Student: The target is a pyridoxamine 5'-phosphate oxidase family protein from Mycobacteriaceae.

Target sequence: MSSPIPASIRVLIDGPNYAHLSTVSAGGHPRNWVVWVAREDDNVLICTHAKAPKAKDMRRDPRVGLSITAFDNPYRMAALQGRVIAVRDDAACHYMDPISIKYTGAAFPSRGPGRVCFVIAIDNAGQARRRG

Starting nanobody, numbered sequentially along the chain: DVQLVESGGGLVHPGGSLRLSCAASGRTSSITLMGWFRQAPGKDREFVAAIYWDTGVAYYADSVQGRFTISRDNDKNSVYLQMNSLKPEDTAVYYCAAYVYRSGRYYNSDAVYWGRGTQVTVSS

Structure prediction before any mutation:
């Protein structure tokens, strides 16, 4: 019924704002990564290589966090909590190319076997509790 | 489940303008993102512009930034590409794409639908 991602947060995800992904390492420690994101309804997409440390973390433990700040207004920010629900093949960069253009203006420069896209269902999304 | 029909292509001199249209029909309620790709002879298809259906956030390839504008009309299930300051390197077949869904966590279809394309030729 209602989306866990409010319209204002959807705009943050859709824009060229860098996101900060938190994953859980093999030892249970949080790890943080700066990532590019896209959105499909209430899901966030993060495309990377299957051998990347963040990809290994997400395959092992599907729990993730995300924070996003508007590039042109740091007081517009959001925190999200989600779970990986699927991993898609992206050898042709079908998902990564639109993302790369959003952030850099150009298609992604590499492709091939091992490119993957993580589908993260967002369970909780909130705006900043404090103003800077 | 989604059909896409492009129109508005043609022949134009350098510096000219064209407006492409793409009308979507079928199961359009699942569209999340629409965009334009182009393919010149002998080259790989490249991404040109995209717009999120519900937010209207748009973005562009570097090669067209500032010259092309993508827009949408949700009532007509249509997306448009206004192309200004056209250059010979913009010559290509332009394809509309619709990224359908991925709505619902239980559905895992990779569904991108393509139009047949419309030719844009920029030549003296």
């Amino acid at each position: 019924m209602s989306s866990p991602i409010p319209a204002s947060i959807r705009v943050l995800i859709d824009g060229p704002n860098y996101a900060h992904l938190s994953t859980v390492s093999a030892g249970g420690h949080p790890r943080n990564w700066v990532v590019w994101v896209a959105r499909e309804d209430d899901n966030v997409l993060i495309c990377t290589h299957a051998k990347a440390p963040k990809a290994k973390d997400m395959r092992r433990d599907p729990r993730v966090g995300l924070s996003i700040t508007a590039f042109d207004n740091p007081y517009r920010m959001a925190a999200l909590q989600g779970r990986v629900i699927a991993v898609r093949d992206d050898a042709a960069c079908h998902y990564m190319d639109p993302i790369s253009i959003k952030y850099t203006g150009a298609a992604f420069p590499s492709r091939g076997p091992g490119r993957v896209c993580f589908v993260i269902a967002i369970d909780n999304a909130g705006q900043a509790r404090r103003r800077g | 489940d989604v059909q896409l029909v492009e129109s508005g292509g043609g022949l134009v001199h350098p510096g000219g303008s064209l407006r492409l249209s793409c009308a979507a029909s079928g199961r359009t309620s699942s569209i999340t993102l629409m965009g334009w790709f182009r393919q010149a002879p002998g080259k790989d298809r490249e991404f040109v512009a995209a717009i999120y259906w519900d937010t209207g956030v748009a973005y562009y390839a570097d090669s067209v930034q500032g010259r092309f504008t993508i827009s949408r009309d949700n009532d007509k299930n249509s997306v448009y590409l206004q192309m200004n300051s056209l250059k010979p390197e913009d010559t290509a077949v332009y394809y509309c794409a619709a990224y359908v869904y991925r709505s619902g966590r239980y559905y895992n279809s990779d569904a991108v639908y393509w139009g047949r394309g419309t030719q844009v030729t920029v030549s003296s």

Tutor: None of these binders has been made or tested, so the structures and binding effects are all predictions.

Student: What does Y59H do in the binder's CDR2?

Tutor: The predicted effect is strongly negative. Tyr59 rests against Ile101 and Lys102 on a target helix, but with histidine no reliable binding pose emerges. The smaller, more polar ring probably covers those side chains less well.

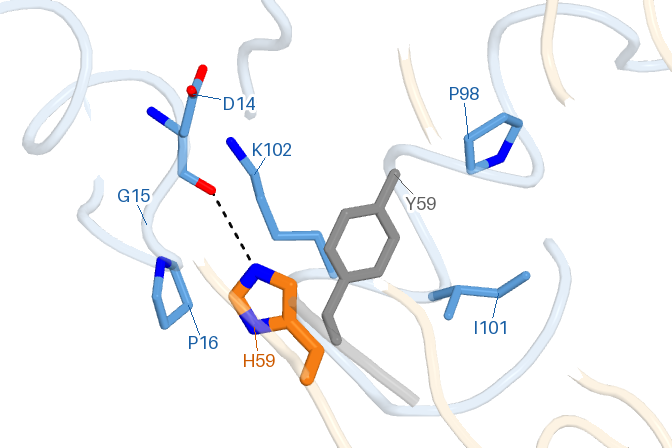
Y59H near target Pro98, Ile101 and Lys102, with the old side chain gray, the new one orange and target residues blue. In every panel, a dashed line is a polar contact in that particular model; the text goes by what most predictions agree on, which may be fewer bonds.

Student: And Y99F, in CDR3?

Tutor: Its predicted effect is negative. Both rings lie against the target's Pro98, so the contacts don't explain the difference. The mutation removes only the hydroxyl, which suggests that this group is useful.

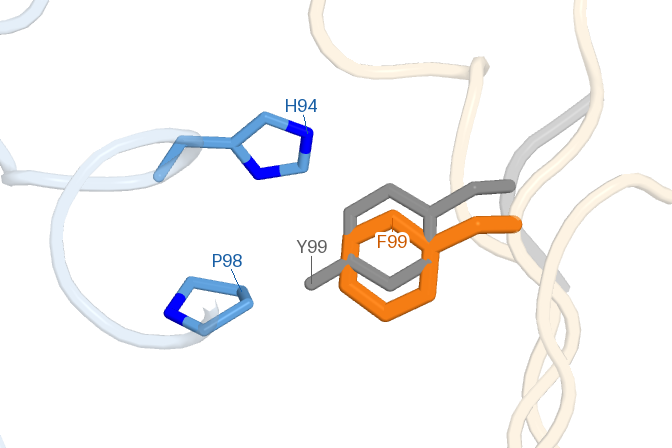
Y99F beside target His94 and Pro98.

Student: How does V57L fare in CDR2?

Tutor: It has a large negative predicted effect. Val57 touches the target's Asp14, whereas the leucine variant has no dependable pose. Leucine branches farther from the backbone and may fit awkwardly, though the cause is unclear.

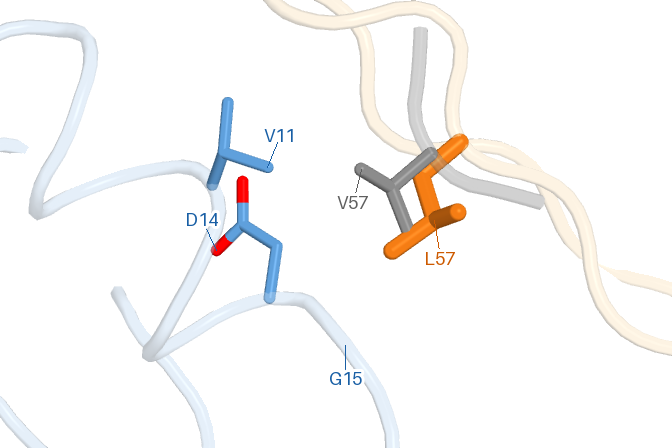
V57L with target Val11, Asp14 and Gly15.

Student: What about V57Y?

Tutor: The predicted effect is strongly positive. Tyrosine keeps the contact with target Asp14 and extends to Gly15, Pro16 and Lys102. Its broad ring seems suited to lying across the glycine and proline loop while reaching the helix that carries Lys102.

Elsewhere, binder Phe37 now meets target Pro98, binder Ala61 meets target Ile101, and binder Tyr59 forms a hydrogen bond to the Pro98 backbone. Binder Tyr99 leaves Pro98. With V57Y, this becomes the best design so far.

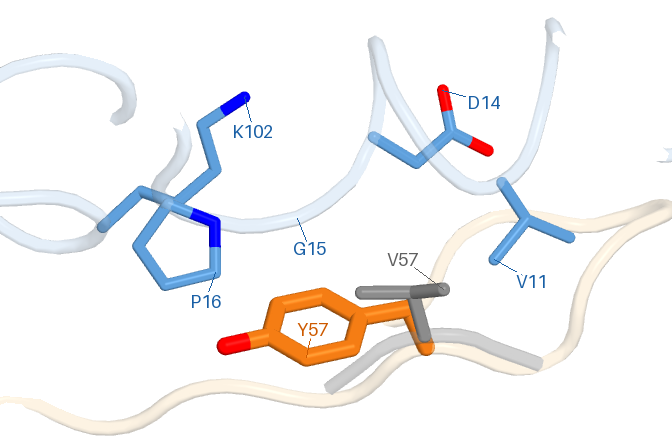
V57Y among target Asp14, Gly15, Pro16 and Lys102.

Student: What happens if S109Y is added in CDR3?

Tutor: The predicted effect is negative, by a wide margin. Ser109 only grazes the target's Arg88, and tyrosine makes fuller contact with it, but the pose shifts. Binder Phe37 loses target Pro98, binder Tyr107 loses target Ala86, and the hydrogen bond from binder Arg102 to target Asn43 disappears. Making room for the ring appears to cost more than it gains.

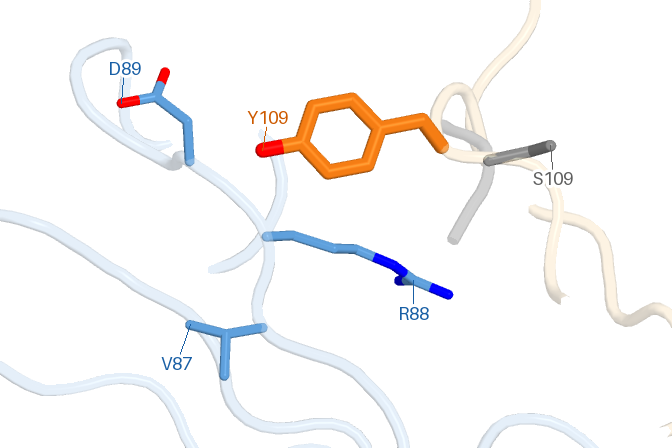
S109Y next to target Val87, Arg88 and Asp89.

Student: Returning to the V57Y design, what does Y59S do?

Tutor: Its predicted effect is strongly negative. Tyr59 covers target Pro98, Ile101 and Lys102 and bonds to the Pro98 backbone, while serine yields no credible pose. Serine keeps a hydroxyl, but presumably lacks the reach and surface to replace the ring.

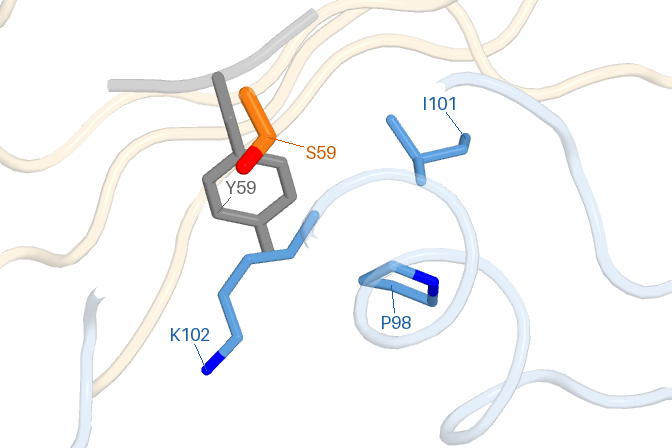
Y59S facing target Pro98, Ile101 and Lys102.

Student: How about D54F, in CDR2?

Tutor: A large negative effect is predicted. Asp54 forms salt bridges with the target's Arg10 and Arg39, though it also sits near the like charges of Asp14 and Asp41. With phenylalanine, the complex has no well-defined arrangement. Losing the salt bridges and adding bulk probably outweigh any relief from repulsion.

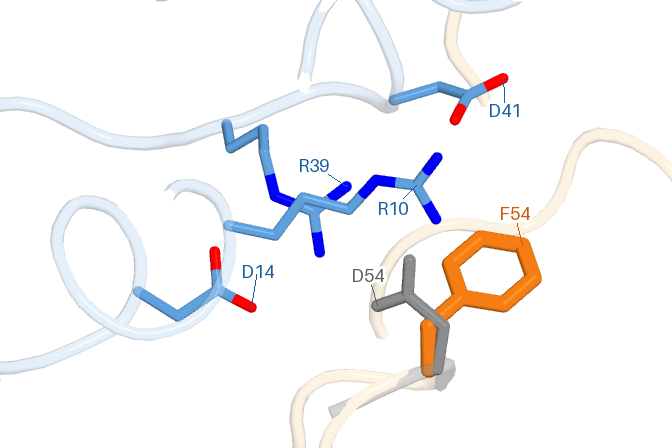
D54F overlaid on the earlier design's pose, with target Arg10, Asp14, Arg39 and Asp41.

Student: What comes of Y57H?

Tutor: The predicted effect is sharply negative. Tyr57 spans target Asp14, Gly15, Pro16 and Lys102, but histidine leaves the pose uncertain. Being aromatic is apparently not enough, and tyrosine's length and larger nonpolar face may both count.

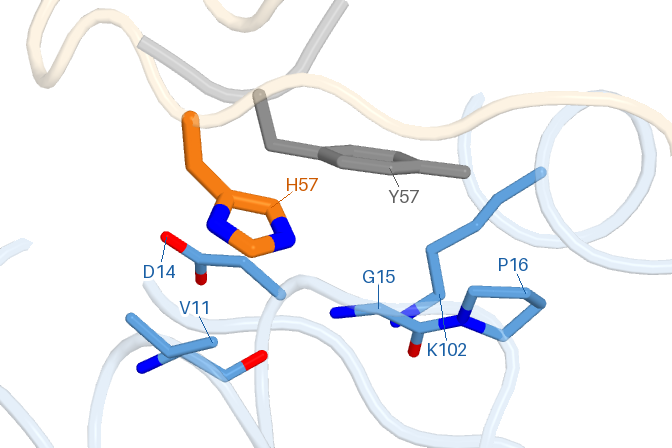
Y57H with target Asp14, Gly15, Pro16 and Lys102.

Student: And Y59D?

Tutor: This mutation has a strongly negative predicted effect. Tyrosine's contacts with target Pro98, Ile101 and Lys102 give way to no reliable pose. Aspartate could in principle pair with the lysine, but along with histidine and serine, it suggests that this spot needs a large ring against nonpolar surface.

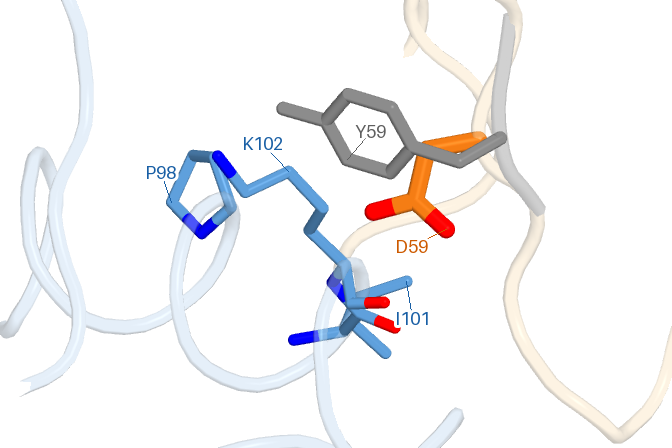
Y59D overlaid on the earlier design's pose, with target Pro98, Ile101 and Lys102.

Student: In CDR3, what does A111Y do?

Tutor: The predicted effect is large and negative. Ala111 nestles against the target's Tyr95 and hydrogen-bonds to it through its own backbone. The tyrosine variant cannot be placed with confidence, perhaps because such a close approach leaves room only for a small side chain.

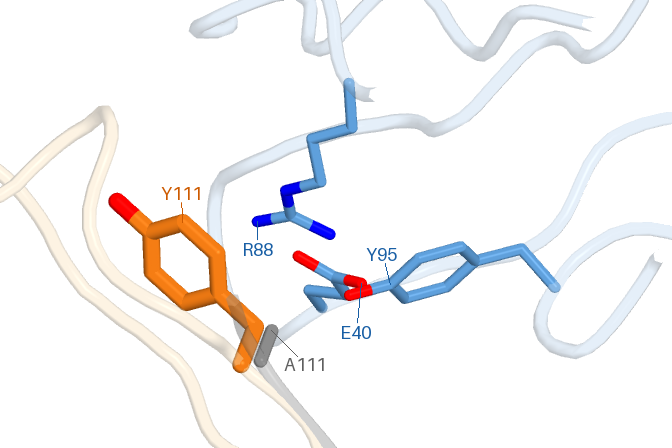
A111Y overlaid on the earlier design's pose, with target Glu40, Arg88 and Tyr95.

Student: What about its neighbor, with V112I?

Tutor: Here the predicted effect is positive. Val112 only brushes the target's Tyr95, while isoleucine sits against both His94 and Tyr95. It keeps valine's branching and adds one carbon, which plausibly fills a gap beside those rings. Although binder Tyr59 loses its hydrogen bond to target Pro98, V57Y+V112I is now the best design so far.

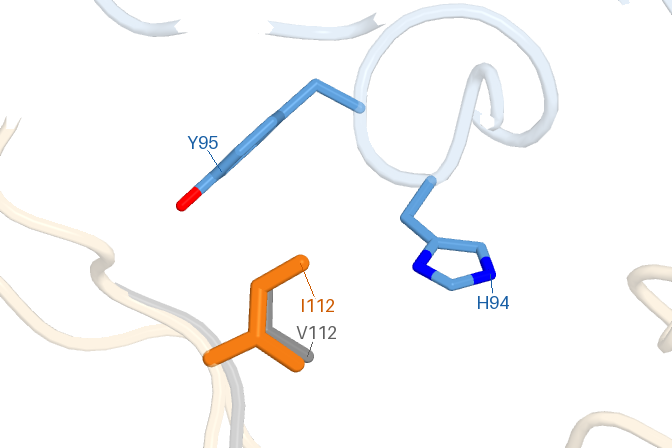
V112I beside target His94 and Tyr95.

Student: On that design, how does Y99K fare?

Tutor: Its predicted effect is heavily negative. Tyr99 now lies against target Tyr95 and hydrogen-bonds to the His94 backbone, and lysine gives no trustworthy pose. Phenylalanine drops the hydroxyl and lysine drops the ring too, so the site seems to prefer having both.

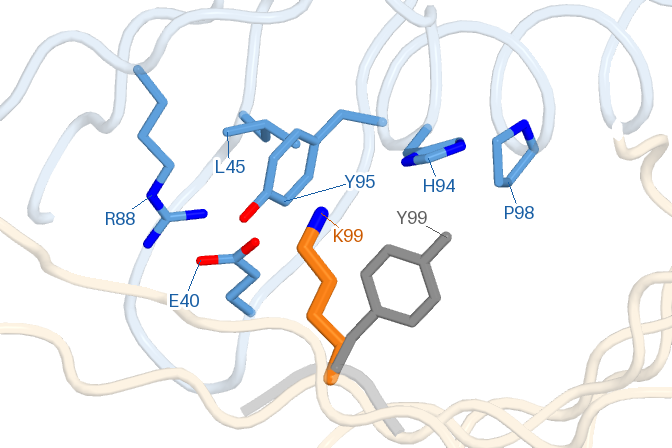
Y99K overlaid on the earlier design's pose, with target residues including His94, Tyr95 and Pro98.

Student: What does the step to Y101Q bring?

Tutor: It brings a large negative predicted effect. The binder's Tyr101, in CDR3, stretches across the target's turn at Glu40, Asp41, Asp42 and Asn43, whereas glutamine reaches only Glu40 and Asp41. Binder Phe37 also loses target Pro98, and binder Arg102 and Ser109 lose their backbone hydrogen bonds to target Asn43 and Arg88. Polar as this turn is, a broad ring seems to seat the loop on it better.

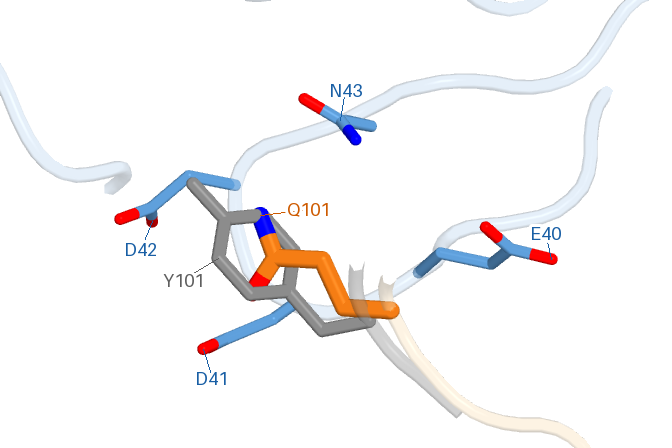
Y101Q along target Glu40, Asp41, Asp42 and Asn43.

Student: And Y52R, in CDR2?

Tutor: The predicted effect is strongly negative. Tyr52 touches target Asp14 and Arg39 and hydrogen-bonds to the Arg39 backbone, but with arginine no convincing pose is found. Any attraction to Asp14 may be outweighed by the lost ring and by repulsion from the target's Arg10 and Arg39.

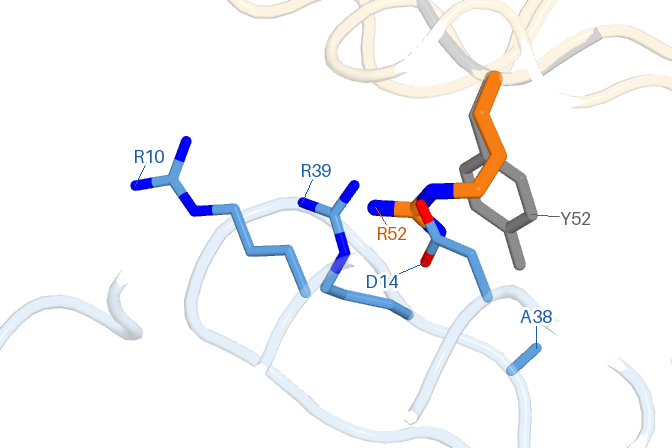
Y52R overlaid on the earlier design's pose, with target Arg10, Asp14, Ala38 and Arg39.

Student: What happens with N108I, in CDR3?

Tutor: Its predicted effect is negative, and large. Asn108 makes a backbone-to-backbone hydrogen bond with Val87 on a target strand, while isoleucine merely skims Arg88. Binder Phe37, Tyr101 and Arg102 also lose their links to target Pro98, Asp42 and Asn43, respectively. Asparagine tolerates backbone shapes that isoleucine disfavors, so the mutation may distort the loop.

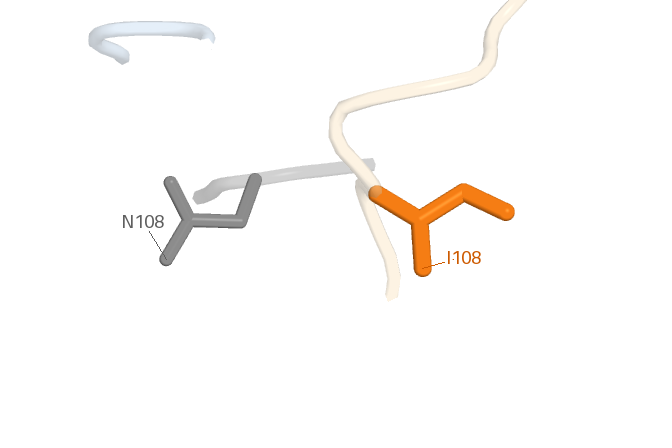
N108I with the old binder overlaid on the new pose and no target residue near enough to draw.

Student: What does Y57S do?

Tutor: A strongly negative effect is predicted. Tyr57 lies across target Asp14, Gly15, Pro16 and Lys102, and with serine the binder settles into no clear pose. Serine is probably too short to span them. Valine, leucine, histidine and serine all fall short of tyrosine here, which points to the value of a long, broad ring.

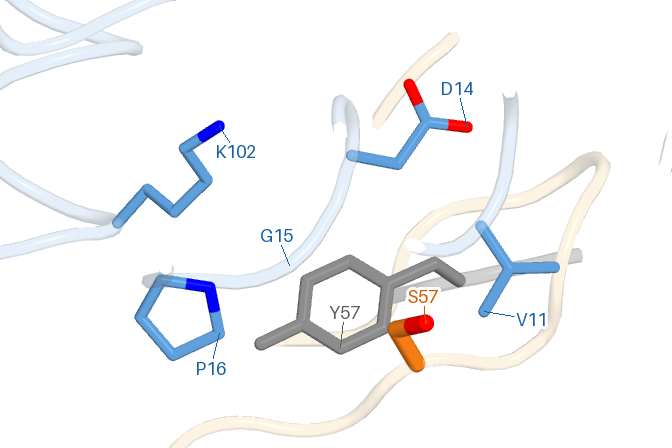
Y57S with target Asp14, Gly15, Pro16 and Lys102.

Student: How about Y107L, in CDR3?

Tutor: The predicted effect is roughly neutral. Tyr107 rests on the target's Ala86, and leucine rests on Ile85 instead. Binder Tyr101 loses target Glu40 and Asp42, and binder Arg102 loses its bond to target Asn43. The new nonpolar contact may offset those losses, but the best design so far stays unchanged.

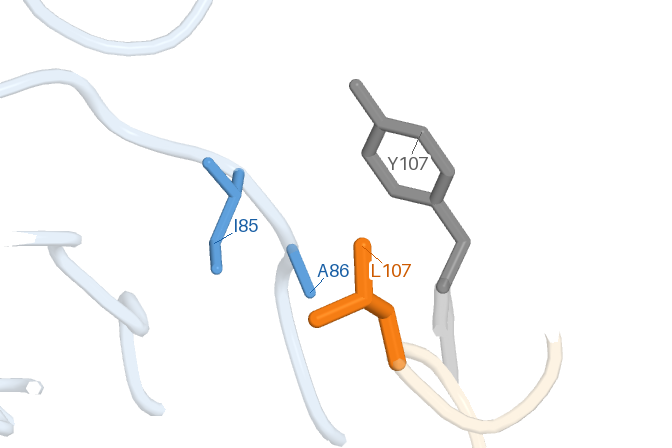
Y107L with the old binder overlaid on the new pose, beside target Ile85 and Ala86.

Student: Which design is best overall?

Tutor: It is V57Y+V112I, which is predicted to bind far better than the starting nanobody and has a confidently modelled interface.

Final sequence: DVQLVESGGGLVHPGGSLRLSCAASGRTSSITLMGWFRQAPGKDREFVAAIYWDTGYAYYADSVQGRFTISRDNDKNSVYLQMNSLKPEDTAVYYCAAYVYRSGRYYNSDAIYWGRGTQVTVSS

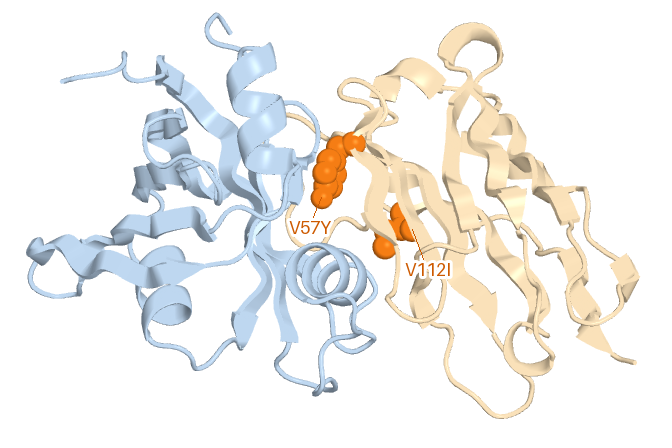
The whole final complex, with the target pale blue, the binder pale orange and the side chains from V57Y+V112I as orange spheres.

Student: What does this target want from a binder?

Tutor: The predictions favor tyrosines across much of the interface. In CDR2, binder Tyr57 spans target Asp14 to Pro16 and Lys102, Tyr59 covers target Pro98, Ile101 and Lys102, and Tyr52 meets target Asp14 and Arg39. Binder position 54 appears to want an acidic side chain to pair with target Arg10 and Arg39.

In CDR3, they favor Tyr101 over the target's acidic turn. Around target His94 and Tyr95, they favor binder Tyr99 with its hydroxyl, a small residue at 111 and isoleucine at 112. Binder Asn108 and Ser109 seem worth keeping for their backbone bonds to the target strand at Val87 and Arg88, while position 107 accepts either tyrosine or leucine.

The predictions argue against smaller or charged replacements for the tyrosines at binder positions 52, 57, 59, 99 and 101, against bulky rings at 54, 109 and 111, and against isoleucine at 108.